The site on cellular retinoic acid-binding protein 1 poses a problem of mixed chemistry. Hydrophobic side chains from a helix and nearby loops lie beside a stretch of glycines, charged residues and exposed backbone, and a binder has to meet both with one surface. Here that surface comes from a 64-residue, two-helix minibinder. Every structure and binding outcome below is computed, not measured.

Target sequence: MVEQDNMDAYLAALDINFALRKIVCLLKPTKEITHDPATGTMKIKTITTFKNFFMDFVIGKEFTEDLGPVDGRTCQTTVSWEGDKLLCVQRGEKQGRGWTHWLEGNKLHLELRVEDVVAKQVFQKE

Starting binder: SAAARAALHRRYKFFHKLSQEAIRVAIDLIRNTSSERKRRELMELLRALRALKVEYFRRIMELQ

In silico complex, binder last:
Amino acid sequence: MVEQDNMDAYLAALDINFALRKIVCLLKPTKEITHDPATGTMKIKTITTFKNFFMDFVIGKEFTEDLGPVDGRTCQTTVSWEGDKLLCVQRGEKQGRGWTHWLEGNKLHLELRVEDVVAKQVFQKE
Amino acid sequence: SAAARAALHRRYKFFHKLSQEAIRVAIDLIRNTSSERKRRELMELLRALRALKVEYFRRIMELQ
Repeated sequence: MVEQDNMDAYLAALDINFALRKIVCLLKPTKEITHDPATGTMKIKTITTFKNFFMDFVIGKEFTEDLGPVDGRTCQTTVSWEGDKLLCVQRGEKQGRGWTHWLEGNKLHLELRVEDVVAKQVFQKE
Repeated sequence: SAAARAALHRRYKFFHKLSQEAIRVAIDLIRNTSSERKRRELMELLRALRALKVEYFRRIMELQ
């Protein structure tokens, strides 16, 4: 991760305590993304010194996402393509929750959304 | 409501566990920083995290 913006406000909107938010904002995660076009499955692995996060899903197919490791919630989540962007909608207690991943050159962009809060992370390909 | 309380109980248990892991991360950062100012800031954060862990434990007990 080479850039991070507004992550504290995003985590605050998820009702995460300030001390936990400070630790999380110090993390420099790495992304590993794999896509199996034969099955339509995708795996997103987020690696930190704190803990690793894993998403396994079939693009276009709604699933129950355990966001317990993030904020202790579960969501009904759908990930789909919107143009060349990977769009995630996380339906549950918090309105407007979701994210979007897209590529620009050697950089992977992530926009995180909850309610009216937008946060951004940028990852550079190694 | 009962559903809301159950959801809150689950969230407190999760945050208690998360505060434990955050304490371990804070200790590691303290050990690996060469900046005395950053170390002092991290030690203050560690104290806050330990207090937070105790507070979540108390809240869990109240919801049982």

In the starting model, binder helix 1 runs from the target's G68 to R73 stretch across to its F50, while helix 2 lies along target residues N17 to I23. Each variant is made from the running best and compared with it, and all replacements are in the binder.

Under L29E, predicted binding is essentially preserved. This helix 1 position only grazes target L26, whether it holds leucine or glutamate, so it probably lies far enough out on the rim to tolerate a charge. The starting design remains the running best.

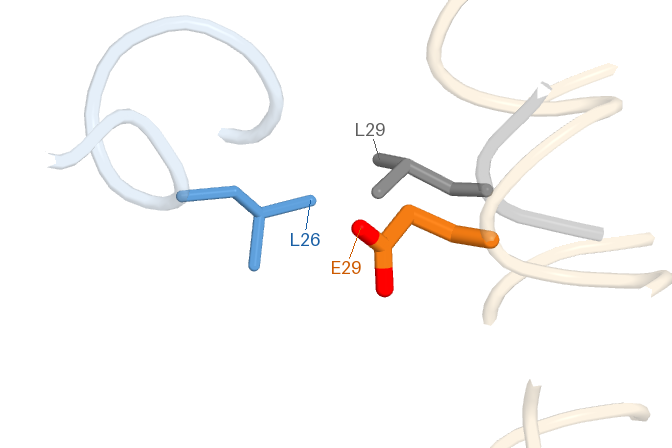
L29E beside target L26, with the old side chain in gray, the new one in orange and the target in blue. Each close-up shows one of several predicted models, with close polar atoms joined by dashes; the text follows the consensus of the predictions, so the two can differ.

With F14Q introduced, the predicted affinity rises. The phenylalanine, on helix 1, lies against target G68, P69, V70 and D71. Glutamine settles against G68 and G72 instead, and binder L18 picks up target P69. Glycines leave the backbone exposed, and an amide plausibly suits that surface better than a ring, although no new hydrogen bond appears. F14Q is carried forward.

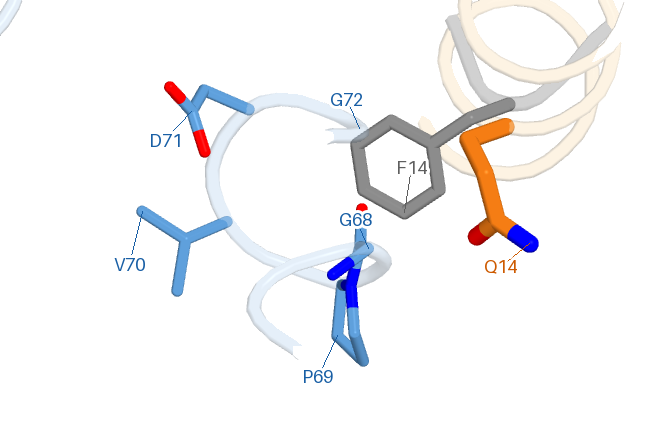
F14Q with target residues G68 through G72.

The variant carrying E21F and M43E is predicted to outperform the running best. On helix 1, glutamate 21 touches target F50, whereas phenylalanine reaches both F50 and L27, a natural fit for two hydrophobic neighbors. Binder D28 also comes against F50, while binder L18 lets go of F50 and P69. Position 43, on helix 2, has no lasting contact in either form. The contacts point to E21F, but this pair alone cannot divide the credit. Both replacements are kept.

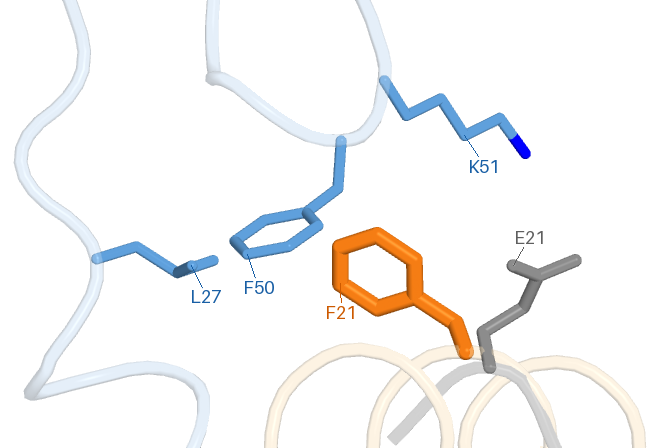
E21F with target L27, F50 and K51.

Following R10D and A26L, both on helix 1, the binder is expected to bind far more weakly. In the running best, R10 hydrogen-bonds to the backbone of target G72, and A26 just brushes target I23. The variant cannot be placed reliably, so there are no new contacts to read. Aspartate cannot donate a hydrogen bond as arginine does, and leucine may be too bulky for the alanine's space. Either could be responsible, and neither is kept.

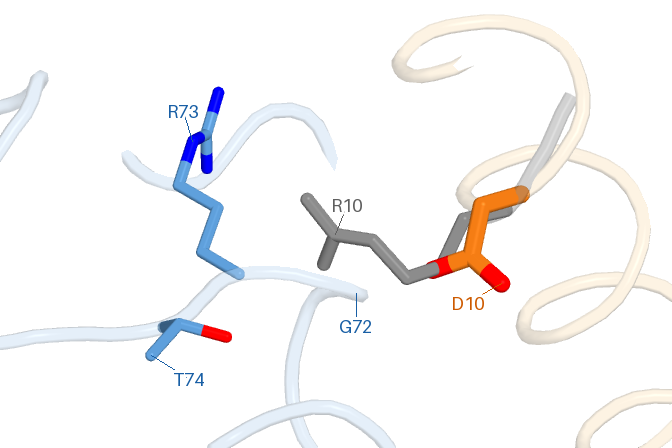
R10D with target G72, R73 and T74.

For this binder, F15L helps predicted binding. The helix 1 phenylalanine rests on target I16 and D71, and leucine only skims the same residues. Lighter contact does not by itself explain a gain; perhaps a smaller side chain is easier to accommodate beside these loop residues. F15L joins the running best.

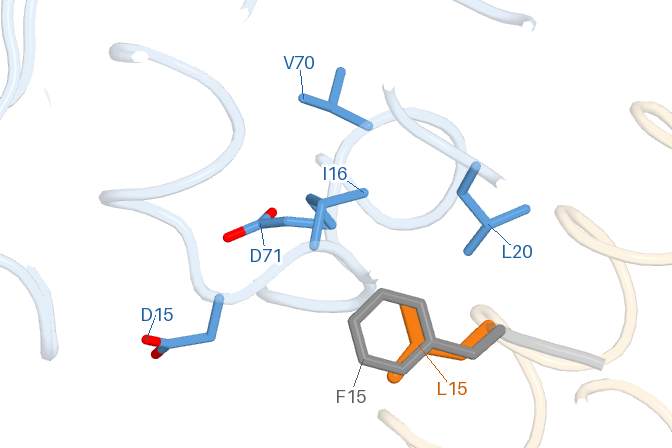
F15L with target D15, I16, L20, V70 and D71.

Modelled engagement of the target wanes sharply with L49F. This helix 2 leucine sits among target A19, L20 and I23, in the middle of the hydrophobic helix face, and with phenylalanine no dependable bound arrangement emerges. Since both side chains are hydrophobic, the likely trouble is shape: a broad, rigid ring may not fit where two helices meet closely. L49 stays.

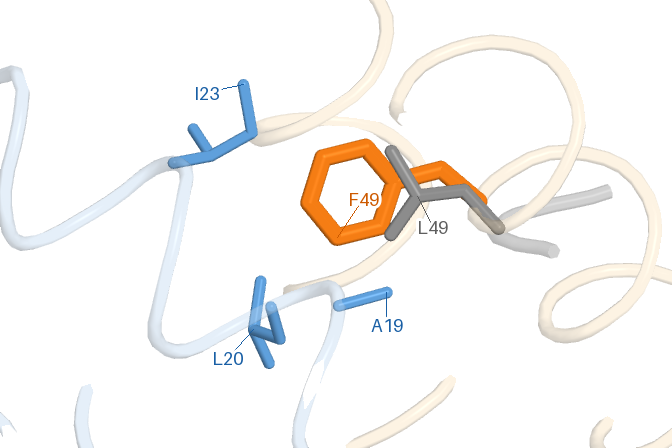
L49F with target A19, L20 and I23.

Under R11G and A26I, predicted binding is severely impaired. R11, on helix 1, hydrogen-bonds to the backbone of target L14 and D71 and lies along G72 and R73, despite sharing a positive charge with R73. Glycine can do none of this and also tends to loosen a helix. Isoleucine adds branched bulk where A26 hardly reaches target I23. The variant has no trustworthy placement, and although losing the arginine is an attractive explanation, position 26 may contribute too. Both replacements are dropped.

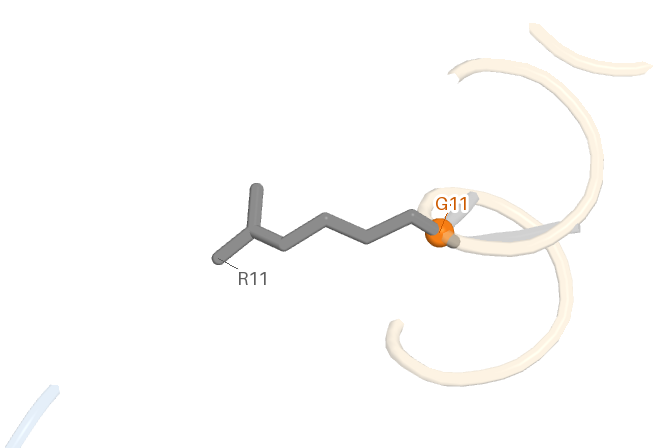
R11G, with the old binder laid onto the new pose and no target residue near enough to draw.

With R24V introduced, the computed affinity holds about steady. Neither side chain at this helix 1 position keeps contact with the target, which probably explains the indifference to so large a chemical change. Binder L45 slips off target I23 at no evident cost. The running best is unchanged.

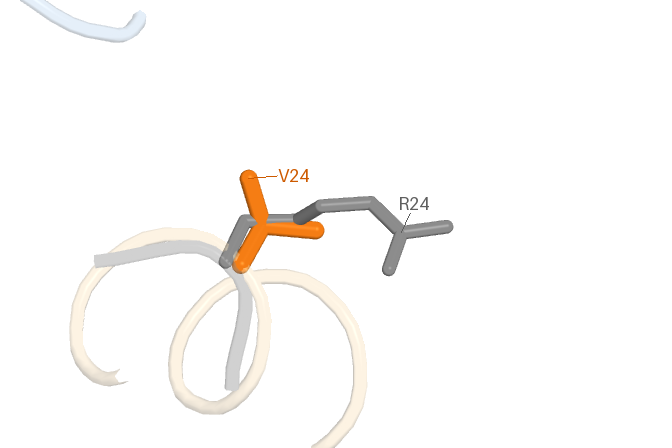
R24V, with no target residue near enough to draw.

The binder carrying D28S roughly matches the running best in predicted binding. Aspartate and serine both lean on target F50 from helix 1, so the contact does not seem to depend on a negative charge. D28 is retained.

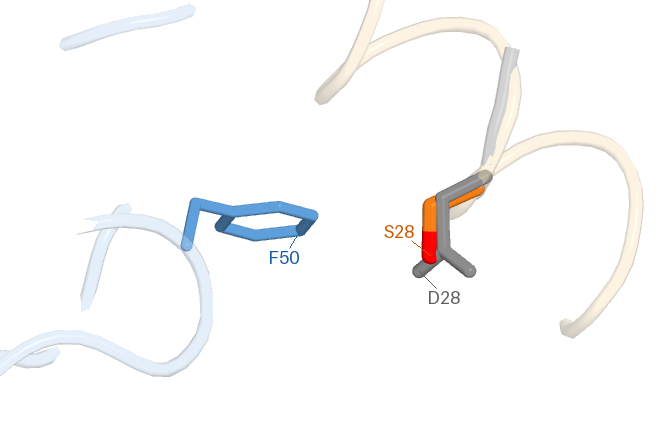
D28S with target F50.

Following L18R and L52F, the binder is predicted to bind much more weakly. In the running best, L18 on helix 1 and L52 on helix 2 converge on target L20, with L52 also touching target N17. The variant's position on the target is too uncertain to interpret. Arginine would bring a charge against a hydrophobic side chain, and phenylalanine could crowd the same spot, but their effects cannot be separated. Both leucines stay.

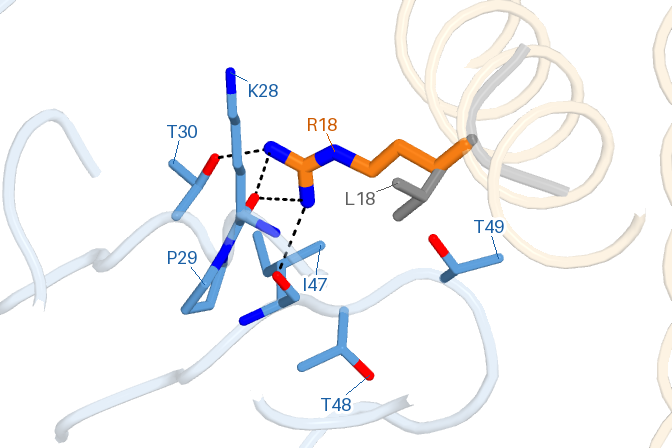
L18R, with the old binder laid onto the new pose, near target K28 to T30 and I47 to T49.

Together, Q14F and D28A hinder predicted binding. The restored phenylalanine exchanges glutamine's contacts with target G68 and G72 for F50, P69 and V70, while alanine 28 gives up F50. The rest of the interface shifts as well. Binder R11 moves its packing from target R73 to D71, and binder L18 gains target V24 and F50, but binder V25 and L49 lose target F50 and I23, respectively. The result agrees with the earlier preference for glutamine at 14, though D28A may share the cost. Neither is adopted.

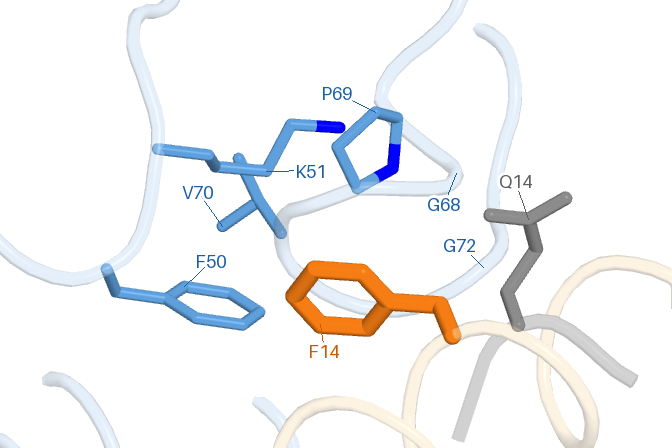
Q14F with target F50, K51, G68, P69, V70 and G72.

Engagement of the target by the Q14L variant is predicted to fall steeply. Leucine touches target G68 and G72 just as glutamine does. Elsewhere, binder F21 gains target K51, and binder Y56 loses a contact with target L20 that it makes in the running best. These modest shifts do not account for so large a drop. Taken with the phenylalanine results, it suggests that this patch of exposed backbone prefers a polar partner to a greasy one. Q14 stays.

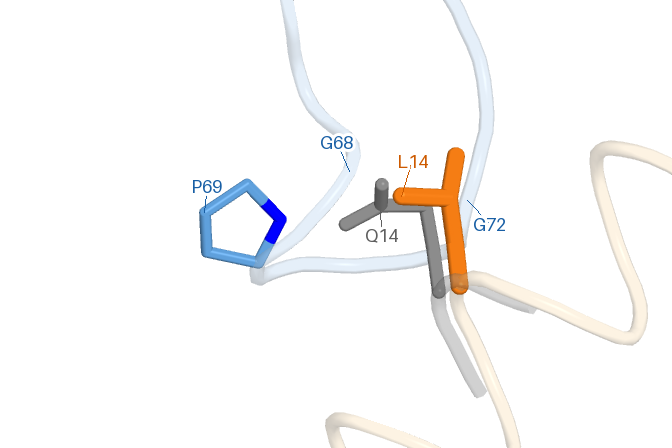
Q14L with target G68, P69 and G72.

Under F21N, modelled binding is impaired. Asparagine still touches target F50 but no longer spans to L27. Binder L18 regains target F50 and P69, while binder D28 loses F50 and binder Y56 loses target L20. This replacement isolates position 21, and asparagine has the same limited reach as the original glutamate, which supports the inference that a large hydrophobic group is useful here. F21 is retained.

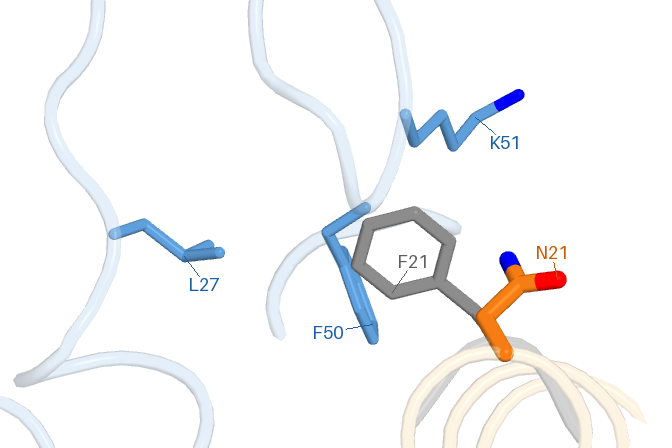
F21N with target L27, F50 and K51.

With L45F and L49N introduced, the predicted affinity plunges. These leucines sit a turn apart on helix 2 and share target A19 and I23, with L45 also reaching K22 and L49 reaching L20. No convincing complex is found for the variant. Asparagine would put a short, polar group on a hydrophobic face, and the ring at 45 may add crowding, but neither is tested alone. The pair is discarded.

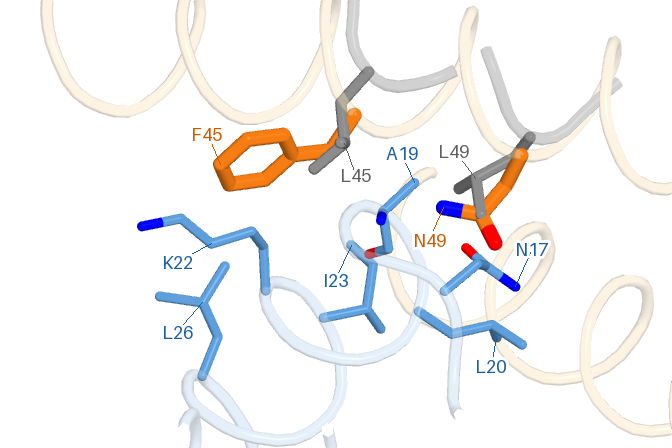
L45F and L49N with target N17, A19, L20, K22, I23 and L26.

The binder carrying E36P is predicted to perform about as well as the running best. Neither residue keeps a contact with the target. Proline usually disrupts a helix, but position 36 lies near the beginning of helix 2, where its missing backbone NH probably matters little. The replacement is not carried forward.

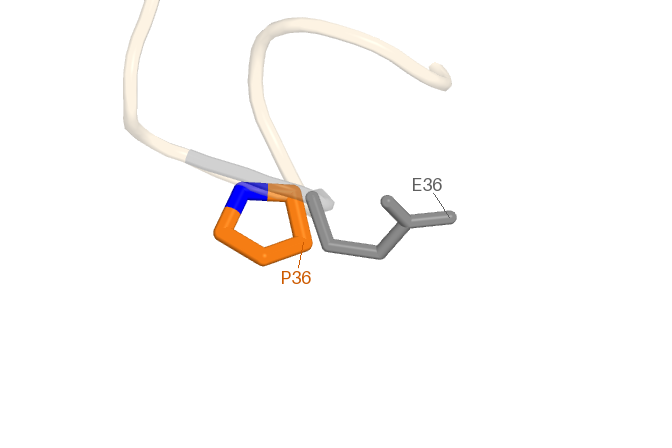
E36P, with no target residue near enough to draw.

Following L15Y and L52N, computed binding is far weaker. Tyrosine 15 presses on target D71, where leucine lightly touches I16 and D71. Asparagine 52 trades leucine's packing against target N17 and L20 for a hydrogen bond to N17, and binder Y56 likewise leaves L20 to bond with N17. Binder R11 forms a salt bridge with target E93 but loses its backbone bonds to target L14 and D71. The new polar interactions apparently fail to repay the lost backbone bonds and the reduced cover on L20, though neither replacement can be singled out. Both are rejected.

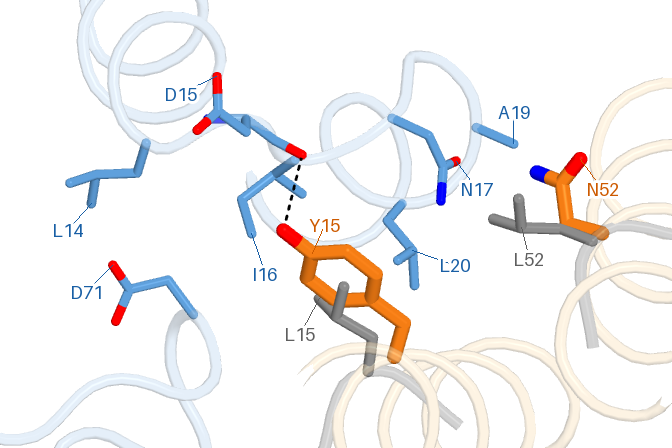
L15Y and L52N with target L14 to N17, A19, L20 and D71.

The best design overall carries F14Q, F15L, E21F and M43E. It is predicted to bind far better than the starting design, and its interface is modelled with confidence.

Final binder: SAAARAALHRRYKQLHKLSQFAIRVAIDLIRNTSSERKRRELEELLRALRALKVEYFRRIMELQ

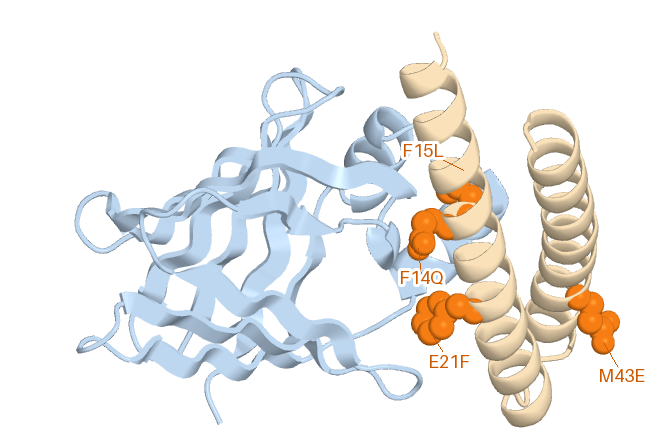
The whole final complex, with the target in pale blue, the binder in pale orange and the side chains that differ from the start as orange spheres.

For this target, the predictions favor a binder with a well-fitted hydrophobic face and a polar end. Binder leucines 18, 45, 49 and 52, supported by A22, V25 and Y56, cover the target helix around A19, L20 and I23. The case is clearest for L49, since the other leucines are replaced only in pairs. Binder position 21 does best with a large hydrophobic side chain, here phenylalanine, spanning target L27 and F50. At the polar end, the favored binder residues are glutamine at 14 against target G68 and G72, leucine rather than an aromatic ring at 15, and probably arginine at 11 to reach the target backbone.

The predictions disfavor hydrophobic side chains at binder position 14, a ring at 49 and a small polar residue at 21. Paired replacements also argue, less directly, against adding charge, polarity or bulk to the leucine face, enlarging A26, or removing R10 or R11. Binder positions 24, 29 and 36 tolerate the replacements tried, as does 28 with serine, so these look like the safest places to vary the sequence while preserving predicted binding.